The site on this target sets a mixed chemical problem. Strands and loops present a cluster of lysines and arginines, and between them lie tyrosines, phenylalanines and small greasy patches. The loops also expose backbone groups that can hydrogen-bond. A binder has to answer the positive charge, cover the rings and meet the backbone, all with one small surface.

The target is an allene oxide cyclase barrel-like domain-containing protein from Streptomyces, and the binder is a 75-residue helical minibinder. Every structure and effect described here is a structural model's prediction, plausible but untested.

Target sequence: MLRIRARQLSAALTTVAMAMTATSVLTFTAQAAAPAPEAESKADSKVKVLNWLAHKHSDTMASSLRKGADWMSYAYLYEFKKGKRGKKIGDATAHCSAVEVTPDAVVAQCQSVLRTDHGSITLSGTVDHRRSCSYGGDAAITGGTGKYSDAEGQAEAVFYGDYAKLRITLDD

Starting binder sequence: MSEESRKALEDLQRKYSAYIDGSGSADDLVAAIRAVKAQEDFDADDVREQFEFALEDDVSDEDKDDLLKALEDIQ

Predicted starting complex, target first:
């Protein structure tokens, strides 16, 4: 197990890397539920946060990857409430390509579709894939359908075990 | 990292997944965290940080106390 979060400002420290200040962001992330600063946060009235959970059902990832290999995955999508899997709301697909391969990690570029009964969200991002520890990445929202047809913003994903915690921040 | 350390981390991932889906207990998850601590080659700060981030928003107050205490015991 490597110091993914401290050494890899991309995948393992996805939420920390978005803030780009490891020490300060980790402290603020631990206190994320604390009251927001009083100053000028009313611009956030247009921001909506979705907390979803993807449970991987299957993938085509080979046990040994080479640069340029690709794989696809399929997952069931759930609400994520109180640290637990909630109601099933849809499914998700991903297609990833290995851009760099090291003994410790695979740097992959991924595109995903999160599909619900109300519409879909498309994502594009880079992750450091690791088998034995958490990994993740930030993704741009590249589009949507239905309820999400005007979707803009970003998603943060943390993969651990059979689940990915997805925090989707919709901007206007 | 040794094979024993890797197996302990994989077991921790399984216990986390079971906790998240409601089929596993917080007590089993605490035990898995402490089993990781027993391994010589673990980076305790890295494990704690990954795990705390995964649980930061939505864990019951009772479970959170037990889990955080187990994570703080990791050296």
């Amino acid at each position: 197990m490597l110091r993914i979060r401290a050494r890899q400002l991309s995948a393992a420290l996805t939420t920390v890397a978005m803030a780009m200040t490891a020490t300060s962001v980790l402290t603020f992330t631990a206190q994320a539920a604390a009251p927001a600063p009083e100053a000028e946060s009313k611009a956030d009235s247009k921001v909506k946060v979705l907390n979803w959970l993807a449970h991987k059902h299957s993938d085509t990832m080979a046990s040994s990857l080479r640069k340029g290999a690709d794989w696809m995955s399929y997952a069931y999508l759930y609400e994520f409430k109180k640290g637990k899997r909630g109601k099933k709301i849809g499914d998700a697909t991903a297609h990833c390509s290995a851009v760099e391969v090291t003994p410790d990690a695979v740097v992959a570029q991924c595109q995903s579709v999160l599909r619900t009964d109300h519409g879909s969200i498309t994502l594009s991002g880079t992750v450091d894939h690791r088998r034995s520890c958490s990994y993740g990445g930030d993704a741009a929202i590249t589009g949507g359908t239905g309820k999400y047809s005007d979707a803009e913003g970003q998603a943060e994903a943390v993969f651990y075990g059979d689940y990915a915690k997805l925090r989707i921040t919709l901007d206007d | 990292m040794s094979e024993e350390s890797r197996k302990a981390l994989e077991d921790l991932q399984r216990k986390y997944s079971a906790y998240i889906d409601g089929s596993g207990s917080a007590d089993d998850l605490v035990a898995a965290i402490r089993a990781v601590k027993a391994q010589e080659d673990f980076d305790a700060d890295d494990v704690r940080e990954q795990f705390e981030f995964a649980l930061e928003d939505d864990v019951s107050d009772e479970d959170k106390d037990d889990l955080l205490k187990a994570l703080e015991d990791i050296q």

The starting binder, the first current lead, uses its first and third helices and the loop after the third. Binder Ile20 sits among target Leu53, Phe80 and Tyr163, while binder Tyr16 and Phe51 lie against target Tyr160.

The first candidate has isoleucine in place of Leu9, methionine in place of Leu12, isoleucine in place of Asp46 and tyrosine in place of Gln50. Leu9 and Leu12, on the first helix, only graze target Ser132 and Tyr160. On the third helix, Asp46 has no lasting contact, but Gln50 packs against Cys133 and hydrogen-bonds to the backbone of Ser134.

Predicted binding is weaker, so the lead stands. The model finds no reliable placement for this candidate. One possible reason is that greasy isoleucine replaces a charged residue at position 46.

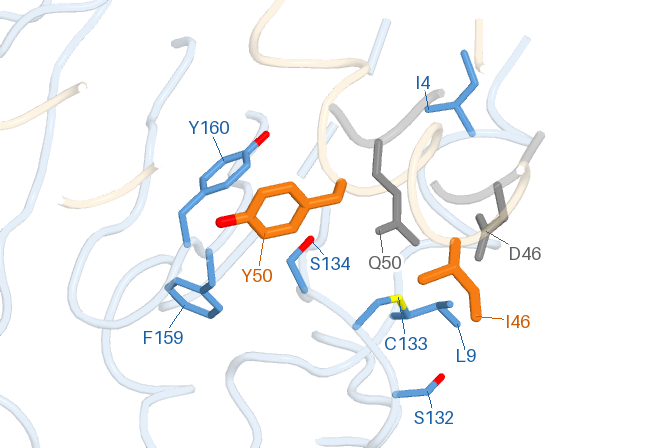
Tyrosine in place of Gln50 and isoleucine in place of Asp46, near target Cys133, Ser134 and Tyr160; old side chains are gray, new ones orange and target residues blue. Here and below, any dashes link polar atoms that lie close in one sampled model; the text counts only contacts that most of the models share.

The next candidate puts glutamine in place of both Ile20 and Asp58. Ile20, on the first helix, fills a greasy spot and shares a backbone-to-backbone hydrogen bond with target Arg85. Asp58, in the loop after the third helix, has a similar backbone pairing with Gly83.

This candidate is inferior by the score, and the lead is kept. Its pose is too uncertain to read contacts from, though polar glutamine is probably a poor match for Leu53 and Phe80.

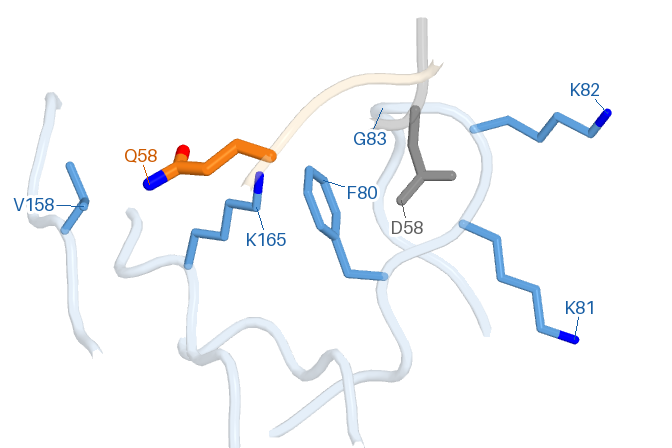
Glutamine in place of Asp58, laid onto the earlier design's pose, near target Lys81, Lys82 and Gly83.

Now come asparagine in place of Asp11, lysine in place of Gln50 and tyrosine in place of Phe51. Asp11 touches nothing steadily. Gln50 has the contacts with Cys133 and Ser134 described above, and Phe51 packs on Tyr160.

Predicted affinity is far higher, and all three replacements carry forward. Lys50 hydrogen-bonds to the backbone of Ser134 and Phe159, and packs on Val158 and Tyr160. Tyr51 keeps its ring against Tyr160. Lysine's long, charged side chain probably suits this mix of backbone and aromatic surface, but the pose also shifts and the three changes are not separated.

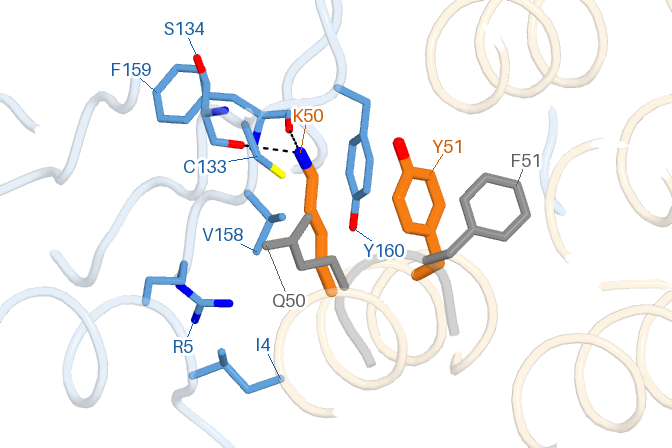
Lysine in place of Gln50 and tyrosine in place of Phe51, near target Ser134, Val158, Phe159 and Tyr160.

On the first helix, the next candidate has phenylalanine in place of Tyr16 and valine in place of Ile20. Tyr16 packs on target Tyr160. Ile20 still sits among Leu53, Phe80 and Tyr163, with its backbone paired to Arg85.

By the score this candidate is superior, and it becomes the current lead with both replacements. Phe16 still covers Tyr160. Val20 gives up Leu53, touches Arg85 and keeps the backbone pairing, while Lys50 loses its bond to Ser134. Both new side chains stay hydrophobic, which likely suits their greasy neighbors.

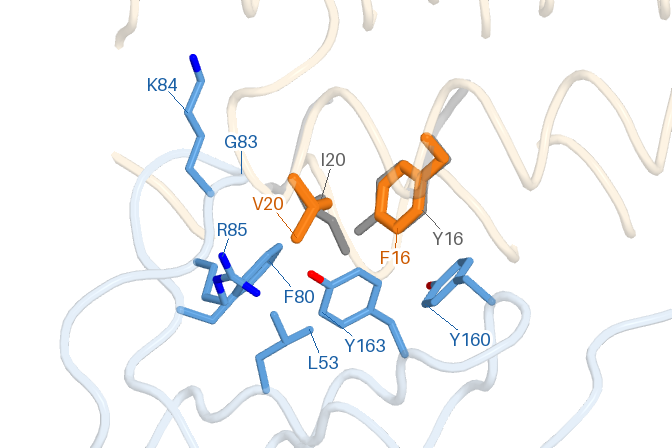
Valine in place of Ile20 and phenylalanine in place of Tyr16, near target Phe80, Arg85, Tyr160 and Tyr163.

Valine in place of Gln13, leucine in place of Asp58 and methionine in place of Asp63 make up the following candidate. Gln13 packs on Tyr160 and Gly161 and hydrogen-bonds to the backbone of Gly161. Asp58 now packs on Lys81 and hydrogen-bonds to the backbone of Lys82. Asp63, on the fourth helix, lightly touches Lys84.

Predicted binding is far weaker, and the lead does not change. No trustworthy pose emerges. All three new side chains are nonpolar, so the polar links at positions 13 and 58 cannot be made by them, a likely part of the loss.

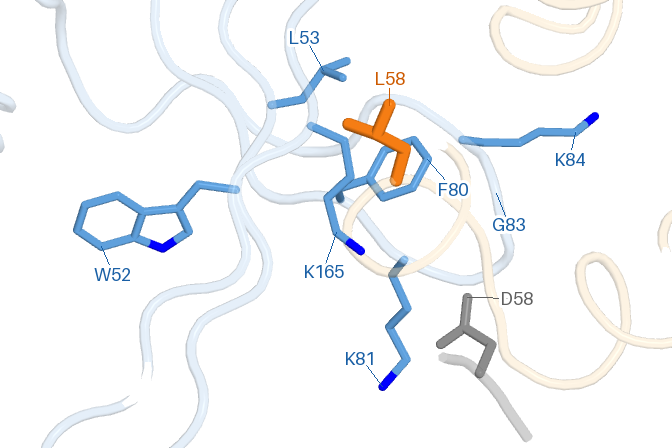
Leucine in place of Asp58, laid onto the earlier design's pose, near target Lys81, Gly83 and Lys84.

Next, phenylalanine stands in place of Tyr19 and leucine in place of Ala54. Tyr19, on the first helix, packs on Gly83 and Lys84. Ala54, on the third, rests against Phe80 and Tyr160.

Predicted affinity is much lower; the lead remains. Phe19 keeps Gly83 and gains a backbone hydrogen bond to Lys84. Leu54 swaps Phe80 for Val158, and binder Asp21 gains a hydrogen bond to Tyr163. Leucine's extra bulk may fit poorly where alanine sat, but these contacts do not account for so large a drop.

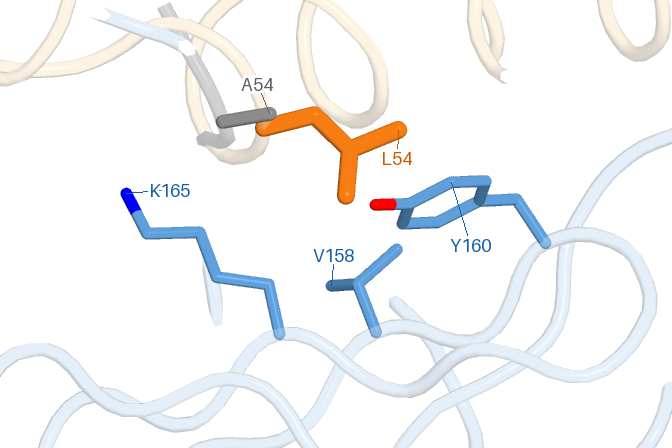
Leucine in place of Ala54, with the old binder laid onto the new pose, near target Val158, Tyr160 and Lys165.

Another candidate carries glutamine in place of Tyr19 and glutamate in place of Asp61. Tyr19 still packs on Gly83 and Lys84, and Asp61, on the fourth helix, has no steady contact.

It is far inferior by the score, so neither replacement is kept. Gln19 only skims Gly83 and Lys84, and Glu61 remains without a partner. The pose moves, giving Asp21 a salt bridge with Arg85 and a hydrogen bond to Tyr163, yet these do not rescue the prediction. Losing the aromatic ring at position 19 is a plausible cost.

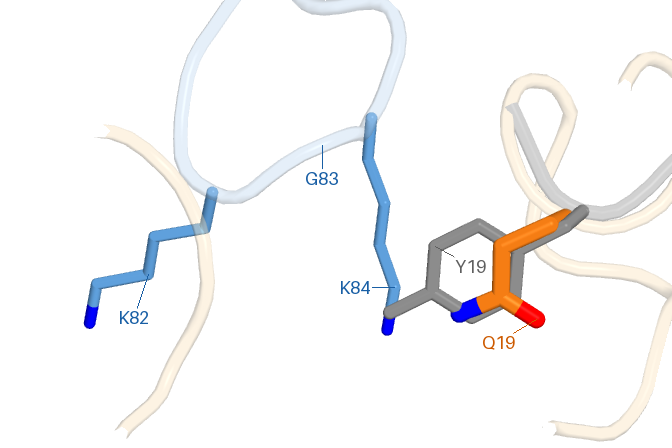
Glutamine in place of Tyr19, near target Lys82, Gly83 and Lys84.

Glycine in place of Asp21 comes together with isoleucine in place of Phe53. Asp21, near the end of the first helix, lightly meets Arg85 and Tyr163. Phe53, on the third helix, packs across Glu156, Val158, Lys165 and Arg167, and its backbone hydrogen-bonds to Lys165.

Predicted binding falls a long way, leaving the lead in place. The model cannot settle on a pose. The candidate lacks both an acid near Arg85 and an aromatic ring beside Lys165 and Arg167, either of which may matter.

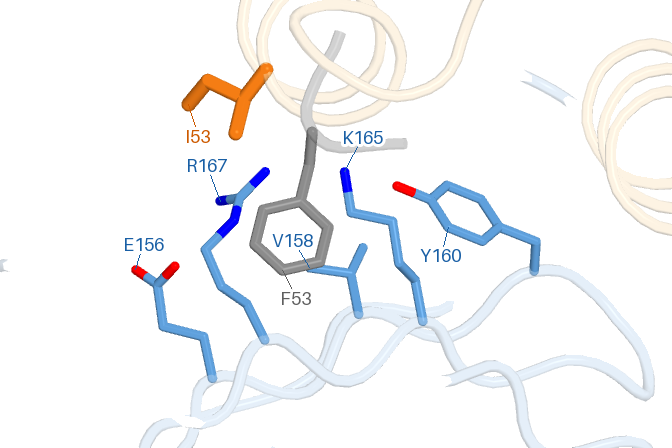
Isoleucine in place of Phe53, near target Glu156, Val158, Lys165 and Arg167.

In the loop after the third helix, the next candidate has lysine in place of Glu56 and leucine in place of Val59. Glu56 forms a salt bridge with target Arg167, while Val59 brushes Lys82.

Predicted affinity is higher, and both replacements join the lead. Lys56 has no steady contact, and Leu59 lightly touches Lys82 and Gly83. The pose shifts: Tyr19 gains a backbone hydrogen bond to Lys84, Val20 reaches Leu53 and Ala54 reaches Lys165, while Phe53 loses its backbone bond. Why giving up a salt bridge should help is not clear from the contacts.

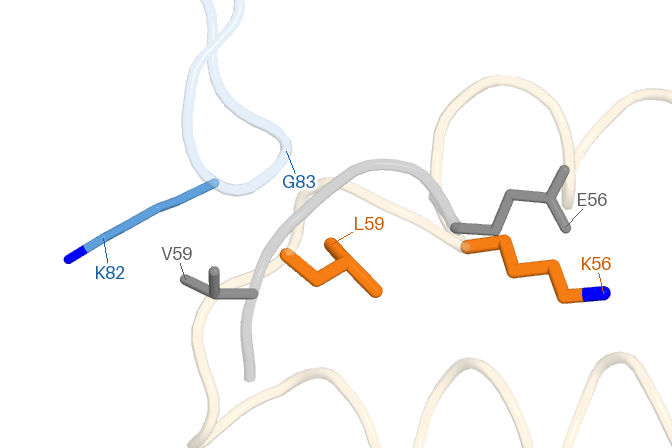
Leucine in place of Val59 and lysine in place of Glu56, with the old binder laid onto the new pose, near target Lys82 and Gly83.

Glutamate in place of Asp21 and glycine in place of Phe53 follow. Asp21 still only grazes Arg85 and Tyr163, and Phe53 still covers Glu156, Val158, Lys165 and Arg167.

The prediction is for much weaker binding, and the lead holds. Glu21 gains a salt bridge with Arg85 and a hydrogen bond to Tyr163, but Gly53 touches nothing steadily. In the shifted pose, Gln13 loses its bond to Gly161. Glycine has no side chain to cover the surface Phe53 covered, which probably outweighs the gain at position 21.

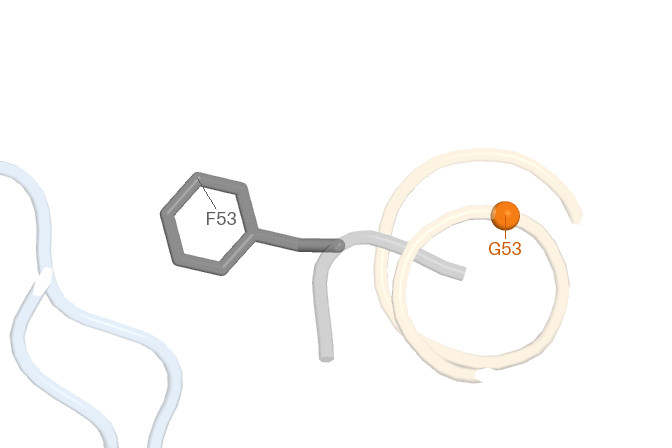
Glycine in place of Phe53, with the old binder laid onto the new pose; no target residue is close enough to be drawn.

The following candidate combines phenylalanine in place of Tyr19, isoleucine in place of Val47 and glutamine in place of Ser60. Tyr19 packs on Gly83 and Lys84, with its backbone bonded to Lys84. Val47, on the third helix, has no steady contact; Ser60, in the loop, glances off Lys82.

Predicted affinity is lower, and the lead is retained. Phe19 keeps its predecessor's contacts, Ile47 lightly touches Cys133 and Gln60 packs on Lys82. The shifted pose, however, costs Val20 its contact with Leu53, and Ala54 its contacts with Phe80 and Lys165. That lost packing may explain the result.

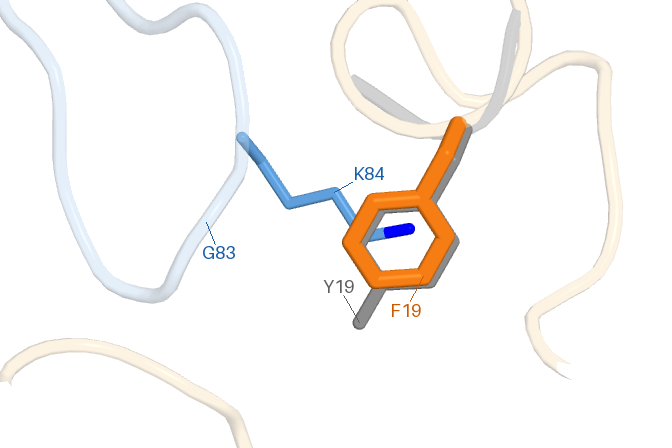
Phenylalanine in place of Tyr19, with the old binder laid onto the new pose, near target Gly83 and Lys84.

Four replacements come next: arginine in place of Ser17, aspartate in place of Gly22, phenylalanine in place of Ile33 and phenylalanine in place of Leu55. Ser17, on the first helix, packs on Tyr163, and Gly22, in the loop just after, brushes Lys84. Ile33, on the second helix, and Leu55, on the third, make no steady contact.

The candidate is superior by the score and becomes the lead, with all four changes. Arg17 forms a salt bridge with Asp162 and hydrogen-bonds to the backbone of Tyr160; Asp22 pairs with Lys84. Phe55 packs on Gly83, Phe33 stays clear of the target, and Asp21 now binds Arg85 and Tyr163. The new opposite-charge pairs are the likeliest help, though nothing isolates them.

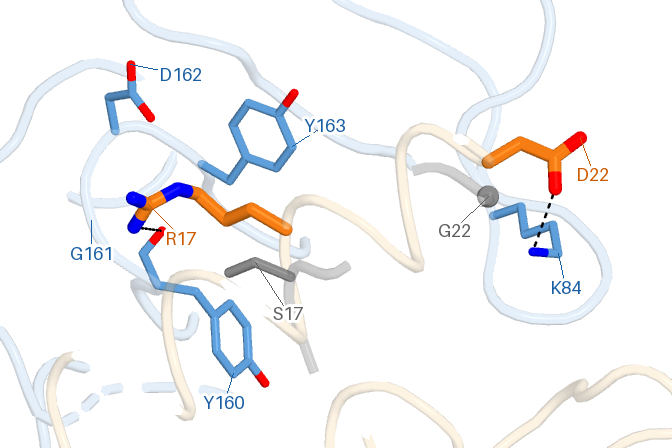
Arginine in place of Ser17 and aspartate in place of Gly22, near target Lys84, Tyr160, Asp162 and Tyr163.

With aspartate in place of Gln13 and serine in place of Asp21, the next candidate alters two contacts on the first helix. Gln13 packs on Tyr160 and bonds to the backbone of Gly161. Asp21 has its salt bridge with Arg85 and hydrogen bond to Tyr163.

Predicted binding is far weaker, and the lead is unchanged. Asp13 hydrogen-bonds to Tyr160 instead, and Ser21 merely packs on Arg85. As the pose shifts, Arg17 loses its bond to the backbone of Tyr160. Uncharged serine cannot replace the salt bridge, a probable contributor.

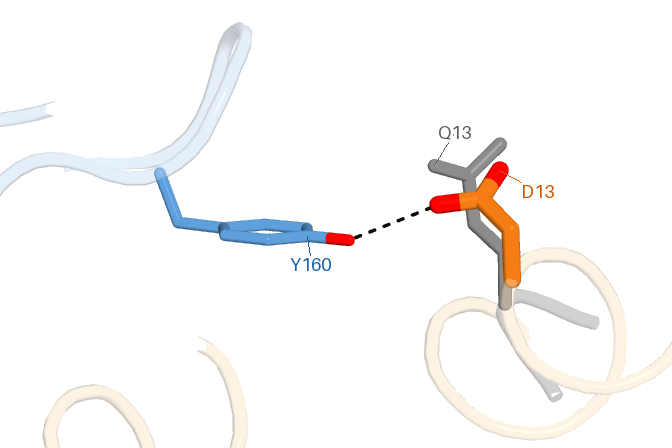
Aspartate in place of Gln13, with the old binder laid onto the new pose, near target Tyr160.

Glutamine in place of Glu49 and asparagine in place of Lys50 are neighbors on the third helix. Glu49 has no steady contact. Lys50 hydrogen-bonds to the backbone of Cys133 and Phe159, packs on Val158 and Tyr160, and uses its own backbone to reach Tyr160.

By the score this candidate is far inferior, and the lead stays. Its pose is not dependable. Asparagine is shorter than lysine and uncharged, so it probably cannot span the same contacts.

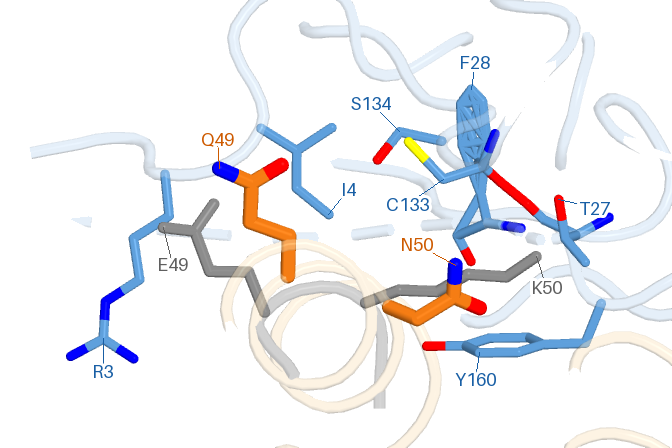
Asparagine in place of Lys50 and glutamine in place of Glu49, laid onto the earlier design's pose, near target Cys133, Ser134 and Tyr160.

Tyrosine in place of Phe16, asparagine in place of Asp21, phenylalanine in place of Lys50 and glutamine in place of Asp57 are tried together. Phe16 packs on Tyr160; Asp21 and Lys50 have the contacts just described. Asp57, in the loop after the third helix, hydrogen-bonds to Asn51 and forms a salt bridge with Arg167.

Predicted affinity drops sharply, and none of the four is adopted. The model offers no firm pose. Three charged side chains become neutral, so the lost charge pairing with Arg85 and Arg167 is a reasonable suspect.

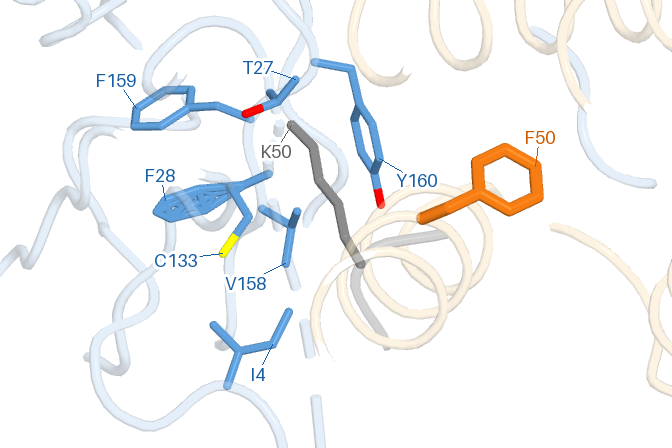
Phenylalanine in place of Lys50, laid onto the earlier design's pose, near target Cys133, Val158, Phe159 and Tyr160.

The next candidate has isoleucine in place of Leu9, asparagine in place of Asp57 and histidine in place of Ser60. Leu9 barely meets Ser132, Asp57 holds Asn51 and Arg167, and Ser60 pairs backbone to backbone with Lys82.

Predicted binding is again much weaker, and the lead is not replaced. Contacts cannot be read with confidence. Asparagine resembles aspartate in size but lacks its charge, which would remove the salt bridge with Arg167.

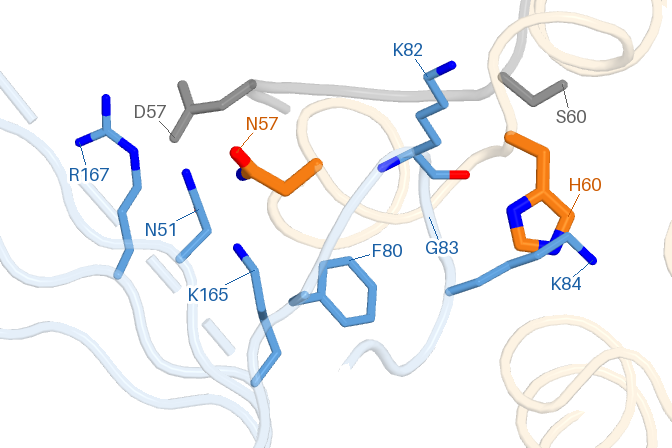
Asparagine in place of Asp57 and histidine in place of Ser60, laid onto the earlier design's pose, near target Asn51, Lys82 and Arg167.

Leucine in place of Glu49 and serine in place of Asp63 change two residues at the margin: Glu49 has no steady partner, and Asp63 only skims Lys84.

The candidate is far inferior by the score, so the lead persists. No pose is convincing, and the lead's contacts do not explain the size of the loss.

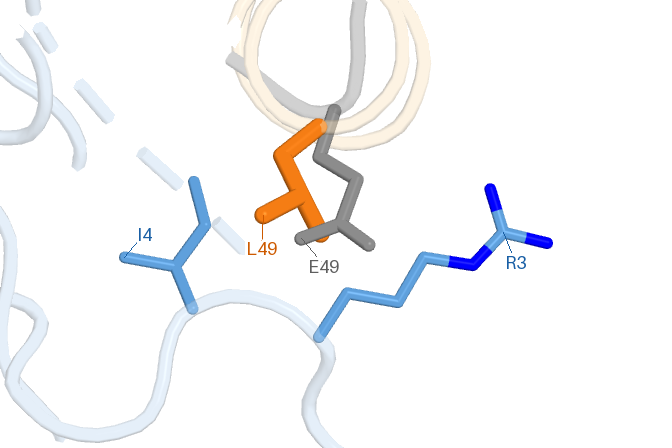
Leucine in place of Glu49, laid onto the earlier design's pose, near target Arg3 and Ile4.

Asparagine in place of Asp22 and glycine in place of Asp57 touch two loops. Asp22 forms a salt bridge with Lys84, and Asp57 forms one with Arg167 as well as a hydrogen bond to Asn51.

Predicted affinity is far lower, and the lead survives. The pose is unreliable, but neither new residue carries a charge, so both salt bridges would be lost.

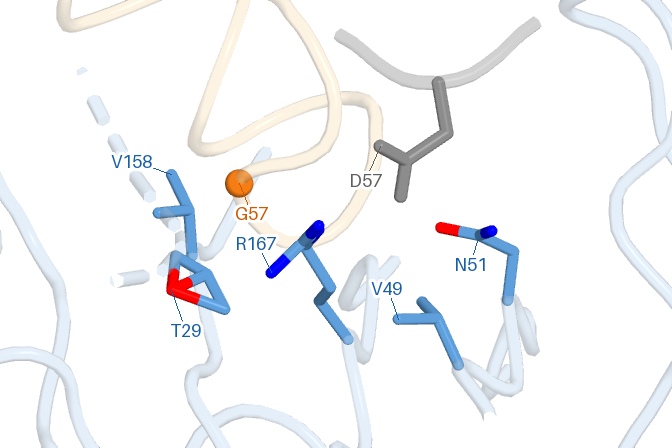
Glycine in place of Asp57, laid onto the earlier design's pose, near target Asn51, Val158 and Arg167.

The overall best is therefore the candidate that introduced Arg17, Asp22, Phe33 and Phe55, on top of Asn11, Phe16, Val20, Lys50, Tyr51, Lys56 and Leu59. Its predicted affinity is far higher than the starting binder's.

Final binder sequence: MSEESRKALENLQRKFRAYVDDSGSADDLVAAFRAVKAQEDFDADDVREKYEFAFKDDLSDEDKDDLLKALEDIQ

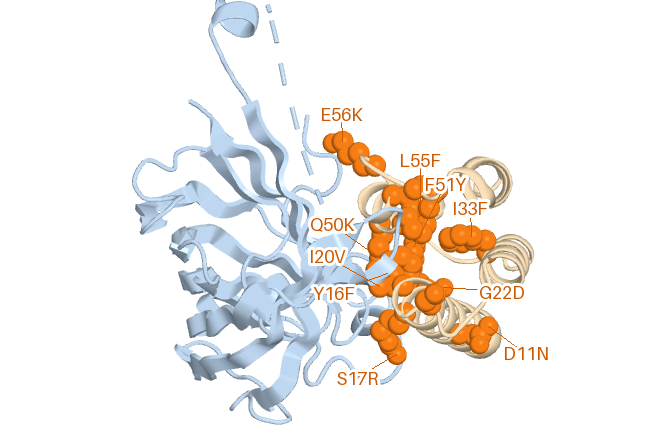
The whole final complex, with the target pale blue, the binder pale orange and the side chains that differ from the start shown as orange spheres.

The predictions favor a binder that meets this target's positive charge with acids. Asp21 faces Arg85, Asp22 faces Lys84 and Asp57 faces Arg167, and every candidate that neutralizes any of them scores far lower, though always alongside other changes. Asp58, beside Lys82, also appears worth keeping. Arg17 is the counterpart, a positive residue for target Asp162.

Around Tyr160, the favored set is Phe16, Tyr51 and Lys50, with Gln13 reaching the backbone of Gly161. Position 50 seems to want a long, charged side chain: tyrosine, asparagine and phenylalanine all appear in losing candidates. Phe53 should keep its broad ring over Val158, Lys165 and Arg167, and Tyr19 is best left alone beside Gly83 and Lys84. Position 20 wants a compact hydrophobic residue, and position 54 probably a small one.

What to avoid is polar glutamine at position 20, lost rings at positions 19 and 53, and lost charge opposite the target's lysines and arginines. Two cautions remain. Lys56 sits near Arg167, a like charge, in a winning candidate, so charge matching is not the whole story. Changes at Glu49 and Asp63 accompany large losses without a clear cause, so quiet positions are not necessarily free to vary.